Reshaping an antibody interface against a signal recognition particle protein

A loop aspartate, set just beyond two helical glutamates, marks this site on a signal recognition particle protein from Alphaproteobacteria. The target sequence, which may be a single domain, is: MRWLVPLLLCTYATAGAAQDLKSMTLANELGSVLASEELCDLSYNQSAIAAFIEKRVKADDLGFATNLRMMTAGQEFQLKGISASSKTAHCAQIRRVAKAYGFVS

The binder is an antibody Fv that starts as: VH: QVQLVQSGAEVKKPGASVKVSCKASGYTYTNYAIHWVRQAPGQGLEWMGRIYFSDGATKYAPRLQDRVTMTRDTSTSTVYMELSSLRSEDTAVYYCARTFFSLENYWGQGTTVTVSS VL: DVVMTQSPLSLPVTLGQPASISCKSSQSVNPYLISQTLNWFQQRPGQSPRRLIYEISKRDSGVPDRFSGSGSGTDFTLKISRVEAEDVGVYYCMQKLNHRWTFGQGTRLEIK

Here is the predicted structure of the unmutated complex.
């Protein structure tokens, strides 16, 4: 095979693996923020969340919604036993990230 | 097993206040919410608000926010809902419900509050 | 404000037959958001409400598998594959949104 064919295969494989990791990483990060909306007494802009996802998640990423729900549920379980002090620290960070994501003003 | 026990029935006159208690037992976790839901005779369920037990943070239904106050006593694992300026339309069964996201959903037995002149 | 509309409001069903209850929301449930979700509750005569279904389709602990939830967007359905005598009561859908709970009007299920 010519040099160009190996480069195309490498590009697809590299792009696919990077996209899967990026998608899973985003689901984990977003899941933590979304799980904490109610706990941290925040009210997210629903259109902003939709726009955030549409901008960063490809339409053919069919596993993202399932991964996001799984990560969100995992975060909820981890938050069950935290102290009031840990909740305060957690929510301080969540407010910063939610603001950076544009979910809150 | 988590149990929620509410205070007994109340009969009140218009303009008075009522304070209903909801005592939790069974678990040592304190990071949960208590929601209050009422049901007028023959009617559906109406959400009134919630309080987080750990820090006392509240959110109230807009229709009731001027008249409802929720508080908690961490030493007795008890939450209180107070409704002021009572009217005949406040006649209902008042439920407390304990939640933690989707992981927990427990309900008290209900407290009948009757407002009549 | 979210408005939840149930149909039918009265549902007489023959024992052992299927039952289906519709719930429509004035605001779409975002499929990515677990914090804004659709639940189903059962209230048997003289009892407190009991959660049956959470997150649209997940059965709560101890709920028989004859109960199922489905739907997306604004349209949701609770199904009972074979109605039993213990299923008599009122069924409510509820949407969580912006820290609030909004209930449908209720559907009264009776054995005819």
């Amino acid at each position: 095979m010519r040099w160009l064919v190996p480069l195309l295969l490498c590009t697809y494989a590299t792009a696919g693996a990077a996209q899967d990791l990026k998608s899973m990483t985003l689901a984990n990060e977003l899941g933590s923020v979304l799980a904490s909306e109610e706990l941290c007494d925040l009210s997210y802009n629903q259109s902003a969340i939709a726009a955030f996802i549409e901008k960063r998640v490809k339409a053919d990423d069919l596993g993202f919604a399932t991964n996001l729900r799984m990560m969100t549920a995992g975060q909820e379980f981890q938050l069950k036993g935290i102290s009031a002090s840990s909740k305060t620290a957690h929510c301080a960070q969540i407010r910063r990230v939610a603001k950076a994501y544009g979910f809150v003003s | 097993q988590v149990q929620l026990v509410q205070s007994g029935a109340e009969v009140k006159k218009p303009g008075a206040s009522v304070k209903v208690s909801c005592k939790a037992s069974g678990y040592t976790y304190t990071n949960y919410a208590i929601h209050w839901v009422r049901q007028a005779p023959g009617q559906g369920l109406e959400w009134m608000g919630r309080i987080y037990f750990s820090d006392g943070a509240t959110k109230y239904a807009p229709r009731l926010q001027d008249r409802v106050t929720m508080t908690r006593d961490t030493s007795t694992s008890t939450v209180y809902m107070e409704l002021s300026s009572l009217r005949s339309e406040d006649t209902a069964v008042y439920y407390c419900a304990r939640t933690f996201f989707s992981l927990e959903n427990y309900w008290g037995q209900g407290t009948t509050v009757t407002v009549s002149s | 404000d979210v408005v939840m509309t149930q149909s039918p409001l009265s549902l007489p069903v023959t024992l052992g037959q299927p039952a289906s209850i519709s719930c429509k929301s004035s605001q779409s449930v975002n499929p990515y958001l677990i914090s804004q979700t659709l639940n189903w509750f059962q209230q048997r005569p003289g009892q407190s409400p009991r959660r049956l279904i959470y997150e649209i389709s997940k059965r709560d602990s101890g709920v028989p598998d004859r109960f199922s939830g489905s739907g997306s967007g604004t349209d949701f359905t609770l199904k009972i594959s074979r109605v039993e005598a213990e299923d008599v009561g009122v069924y409510y859908c509820m949407q969580k949104l912006n820290h609030r709970w909004t209930f449908g009007q209720g559907t009264r299920l009776e054995i005819k």

Every structure and binding outcome here comes from computation, and none from experiment. The prefixes H: and L: mark the antibody's heavy and light chains, and unprefixed residues belong to the target. Numbering is sequential along each chain rather than following an antibody scheme. Each candidate is built on the best design so far and compared with it.

With H:K59N + L:L33F, predicted binding is greatly reduced. H:Lys59 in CDR-H2 originally grazes Asp41 and Ser43, while L:Leu33 in CDR-L1 rests against the hydrophobic Leu34 and Ile49. The candidate cannot be placed reliably on the target, so contacts cannot show which change is responsible. Both are dropped.

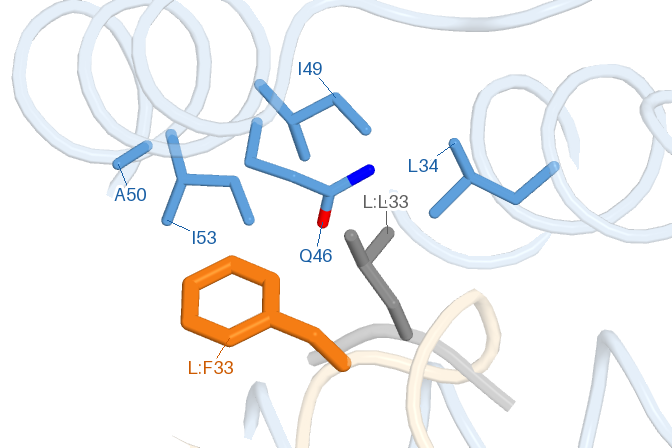
L:L33F near Leu34, Ile49 and Ile53, with the old side chain gray, the new one orange and target residues blue. Dashes in these pictures mark polar contacts in a single prediction; a bond that most other predictions lack is treated as absent in the text.

H:D55F + L:H99A makes the modelled interface deteriorate sharply. H:Asp55 in CDR-H2 only brushes Lys87, but L:His99 in CDR-L3 lies against Glu38, Asp41 and Leu42 and hydrogen-bonds to the Leu42 backbone. Alanine's methyl group probably cannot replace those contacts, although paired changes and an uncertain pose leave the cause open. The starting design stays.

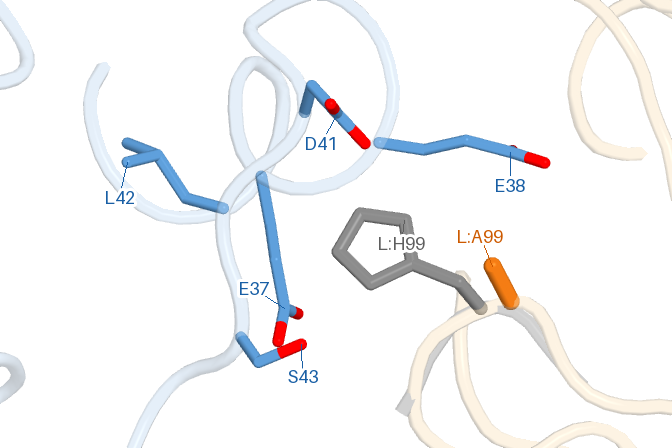
L:H99A beside Glu38, Asp41 and Leu42.

The candidate H:N31Q + H:Y52V is much less likely to bind, by the model. Both original side chains hydrogen-bond to target backbone: H:Asn31 in CDR-H1 at Leu79, and H:Tyr52 in CDR-H2 at Glu38 and Leu39. Glutamine lengthens the first and valine removes the second's ring and hydroxyl, but no dependable pose shows the consequences. Neither is kept.

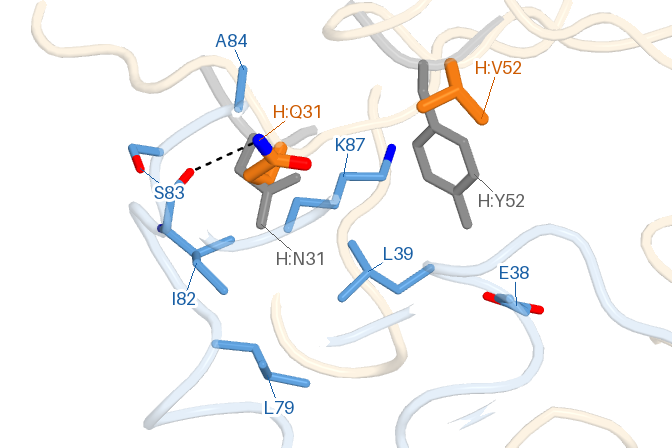
H:N31Q + H:Y52V with Glu38, Leu39, Leu79 and Ile82.

With H:Y52L, the modelled interface improves. Leucine gives up the tyrosine's contacts with Glu38 and Leu39 and settles against Asp41. Meanwhile, H:Asn31 gains contact with Leu39 and hydrogen bonds to the Lys80 and Ile82 backbones, and L:Glu55 no longer sits close to the like-charged Glu76. These adjustments may outweigh the lost contacts. The change is carried forward.

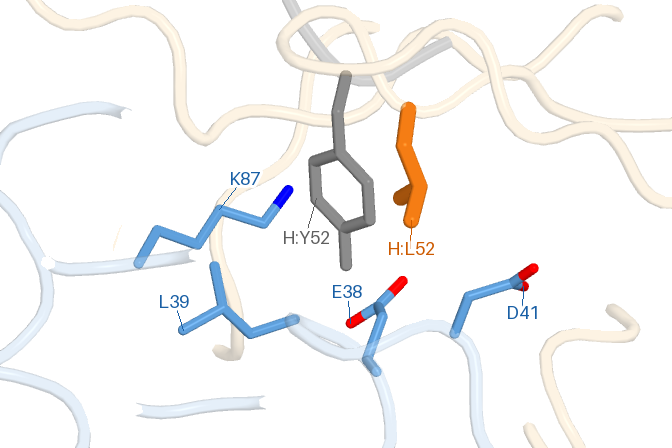
H:Y52L among Glu38, Leu39 and Asp41.

Predicted binding is greatly improved by H:F101G. This CDR-H3 phenylalanine lies against Ala35, Glu76 and Leu79, whereas glycine hardly reaches Glu38 and Glu76. Its neighbours take over: H:Phe100 now contacts Glu76, and H:Ser102 hydrogen-bonds to it through both backbone and side chain. Removing the ring plausibly lets the loop offer this carboxylate polar partners. Glycine joins the best design so far.

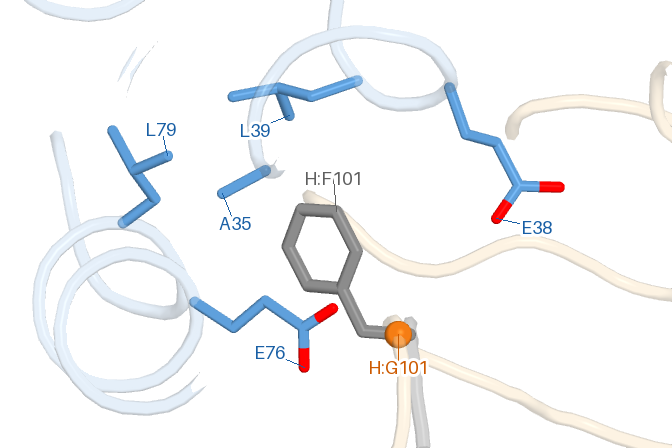
H:F101G with Ala35, Glu38, Glu76 and Leu79.

L:I34P leaves predicted binding essentially unchanged. Proline in CDR-L1 meets Thr72 and Glu76, where isoleucine currently makes no consistent contact. However, the H:Ser102 side chain loses its bond to Glu76, and L:Glu55 again approaches that acid. Gains and losses may cancel, and the change is set aside.

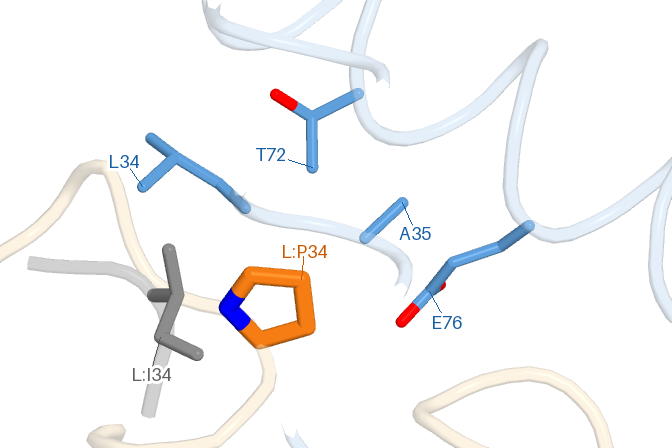
L:I34P near Thr72 and Glu76, with the old binder laid onto the new pose.

With L:L33F alone, the modelled interface holds about level. Leucine now touches only Ile49, while phenylalanine also reaches Leu34, Glu37, Tyr44 and Gln46. Broader contact brings no clear benefit, so leucine stays. This tolerance casts suspicion on H:K59N in the earlier pair, though the surrounding design has since changed.

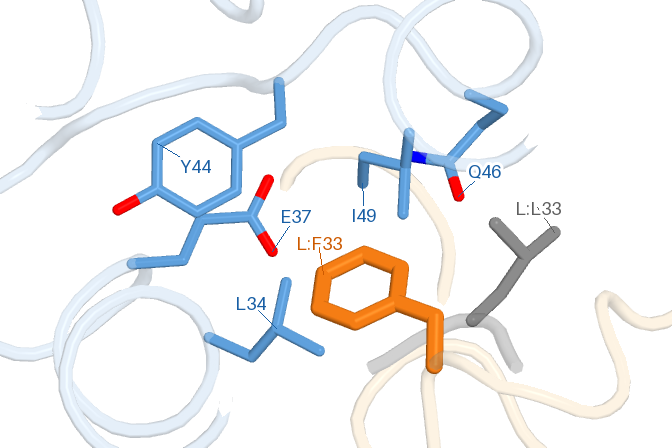
L:L33F among Leu34, Glu37, Tyr44, Gln46 and Ile49.

L:L33V is about as likely to bind as the best design so far, by the model. The smaller valine preserves leucine's contact with Ile49, suggesting that size matters little here. It is not adopted.

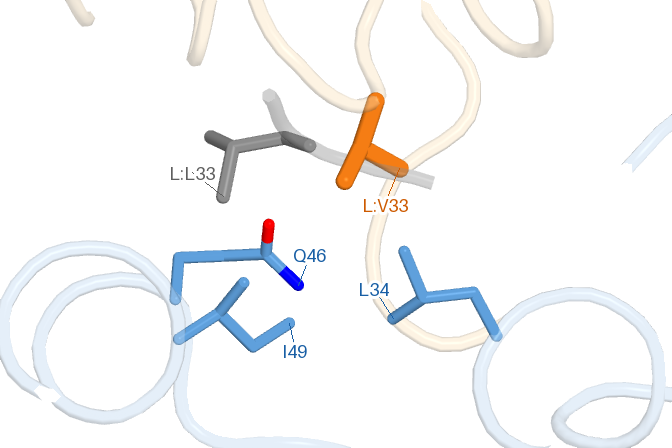
L:L33V beside Leu34, Gln46 and Ile49.

The modelled interface deteriorates severely with H:F100E + L:Q36N. The H:Phe100 ring spans Glu76, Leu79 and Lys80, while glutamate instead puts a negative charge near Glu38, and the H:Ser102 bonds to Glu76 disappear. In CDR-L1, L:Gln36 skims Arg69 and Thr72, and its replacement skims Gln46. Repulsion and lost packing in CDR-H3 seem the likelier cause, though the pair does not isolate them. Both changes are discarded.

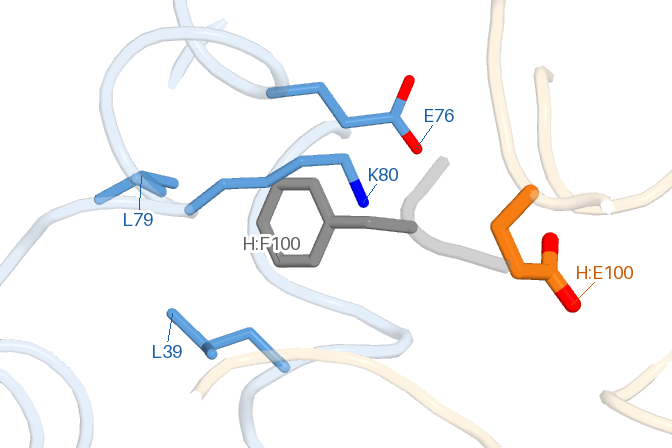
H:F100E with Glu76, Leu79 and Lys80.

H:R50Y strongly reduces predicted binding. The CDR-H2 arginine forms a salt bridge with Asp41, and tyrosine offers only a neutral hydrogen bond. New hydrogen bonds elsewhere do not compensate, which suggests that Asp41 needs a positive partner. Arginine remains.

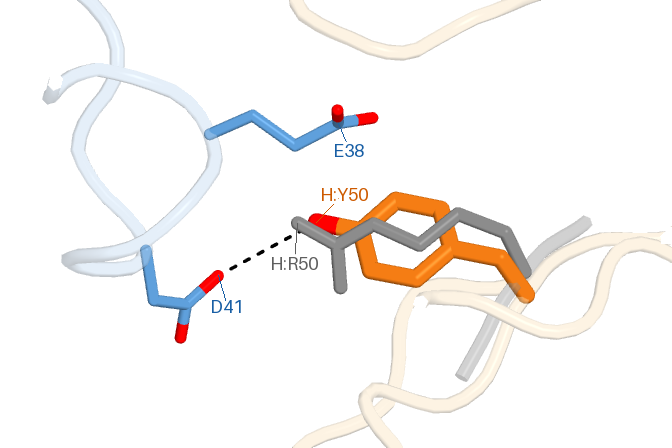
H:R50Y beside Glu38 and Asp41.

L:L33T + L:Q36N is more likely to bind, by the model. Threonine retains leucine's contact with Ile49 and adds Leu34. The shorter amide of L:Asn36 trades glancing contacts at Arg69 and Thr72 for packing and a hydrogen bond with Gln46, while L:Ser35 gains a bond to Glu37. CDR-L1 appears to sit better as a whole, so the changes share the credit and both go forward.

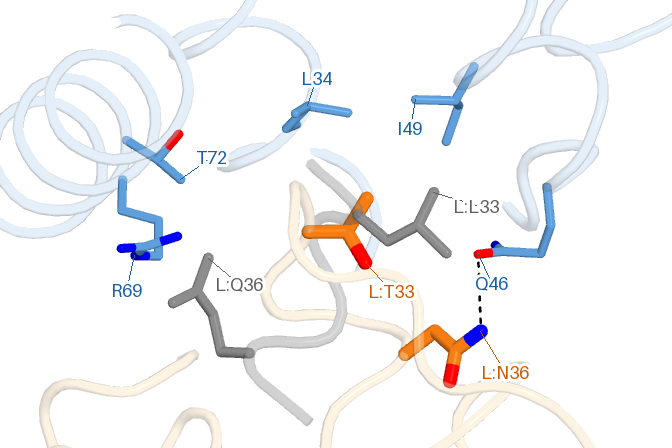
L:L33T + L:Q36N with Leu34, Gln46, Ile49, Arg69 and Thr72.

With H:N31S + L:I34P, predicted binding is improved. Serine hydrogen-bonds to the Gly81 backbone, replacing asparagine's bonds to the backbones of Leu79, Lys80 and Ile82. Proline touches Thr72 and Glu76, as isoleucine does by this stage. Elsewhere, H:Lys59 gains a salt bridge to Asp41 and L:Lys96 settles against Glu38. Better charge pairing may explain what the local contacts do not, but neither change can be credited alone. Both are kept.

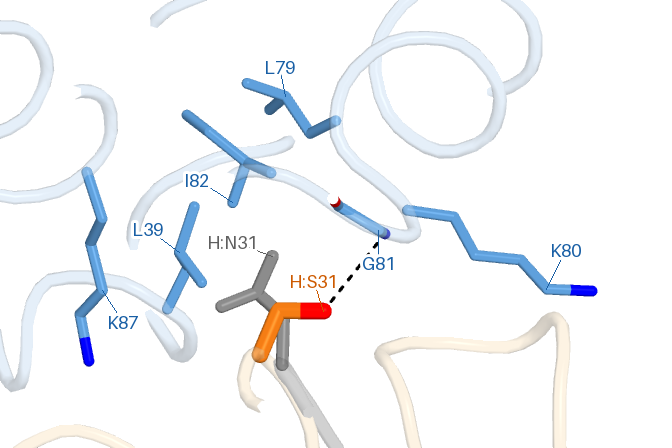
H:N31S near Leu79, Lys80, Gly81 and Ile82.

H:Y29D makes no appreciable difference to predicted binding. Tyrosine in CDR-H1 lies against Lys80 and Gly81, and aspartate keeps only the Gly81 contact. The ring seems dispensable, but with nothing gained overall, tyrosine stays.

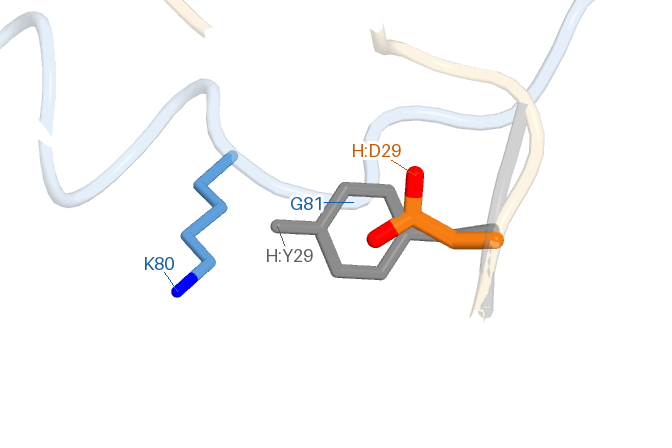
H:Y29D beside Lys80 and Gly81.

By the model, H:F100Y + L:K96E is far less likely to bind. Reversing the charge of L:Lys96 in CDR-L3 turns its salt bridge with Glu38 into a meeting of two acids, a plausible penalty. The new tyrosine contacts Glu38 and Glu76 rather than Glu76, Leu79 and Lys80, and H:Lys59 loses its bridge to Asp41. Either change could contribute, and neither is retained.

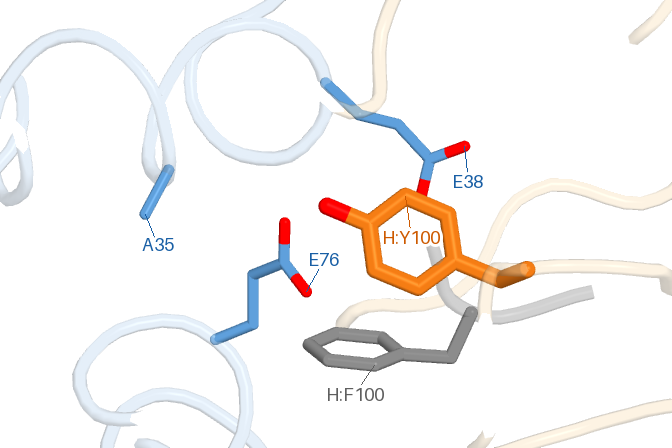
H:F100Y near Ala35, Glu38 and Glu76, with the old binder laid onto the new pose.

With H:R50G + H:F100Y, the modelled interface deteriorates greatly. Glycine abolishes the arginine's salt bridge to Asp41. Tyrosine loses Leu79 but still lies against Glu76 and Lys80, adding hydrogen bonds to their backbones. Given the H:R50Y result, the missing arginine is the likelier cause, although H:F100Y is never tested alone. The pair is rejected.

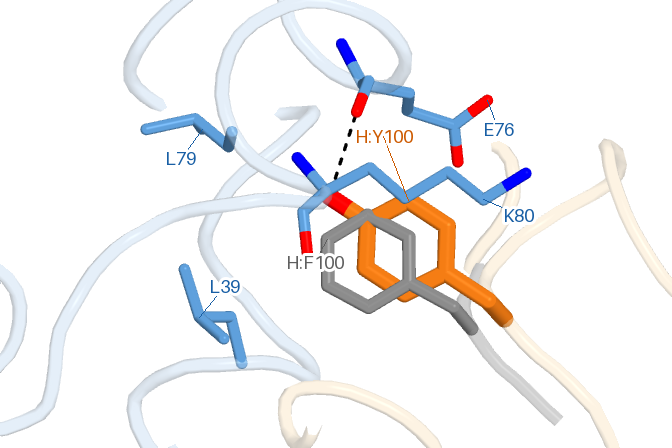
H:F100Y with Leu39, Glu76, Leu79 and Lys80.

The best design overall carries H:N31S + H:Y52L + H:F101G + L:L33T + L:I34P + L:Q36N. Its interface is modelled with confidence, and its predicted binding is greatly improved over the start. Its sequence is: VH: QVQLVQSGAEVKKPGASVKVSCKASGYTYTSYAIHWVRQAPGQGLEWMGRILFSDGATKYAPRLQDRVTMTRDTSTSTVYMELSSLRSEDTAVYYCARTFGSLENYWGQGTTVTVSS VL: DVVMTQSPLSLPVTLGQPASISCKSSQSVNPYTPSNTLNWFQQRPGQSPRRLIYEISKRDSGVPDRFSGSGSGTDFTLKISRVEAEDVGVYYCMQKLNHRWTFGQGTRLEIK

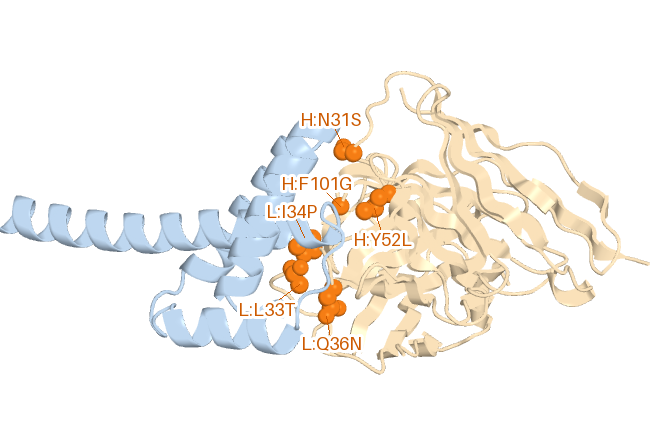
The final complex, with the target pale blue, the binder pale orange and side chains that differ from the start as orange spheres.

Against this target, the predictions favor complementary charges: H:Arg50 and H:Lys59 at Asp41, L:Lys96 at Glu38, H:Glu104 at Lys80 and H:Asp55 at Lys87. Of these, only H:Arg50 is tested in isolation. They also favor keeping L:His99 against Leu42 and the H:Phe100 ring across Glu76, Leu79 and Lys80, with tiny H:Gly101 next door and leucine at H:52.

Small polar residues suit the Gly81 backbone at H:31 and Gln46 at L:36, at least alongside L:Pro34 and L:Thr33. Positions L:33 and H:29 appear tolerant. The predictions argue against placing acids near Glu38, removing positive charge from beside Asp41, or assuming that a larger side chain with more contacts makes a better interface.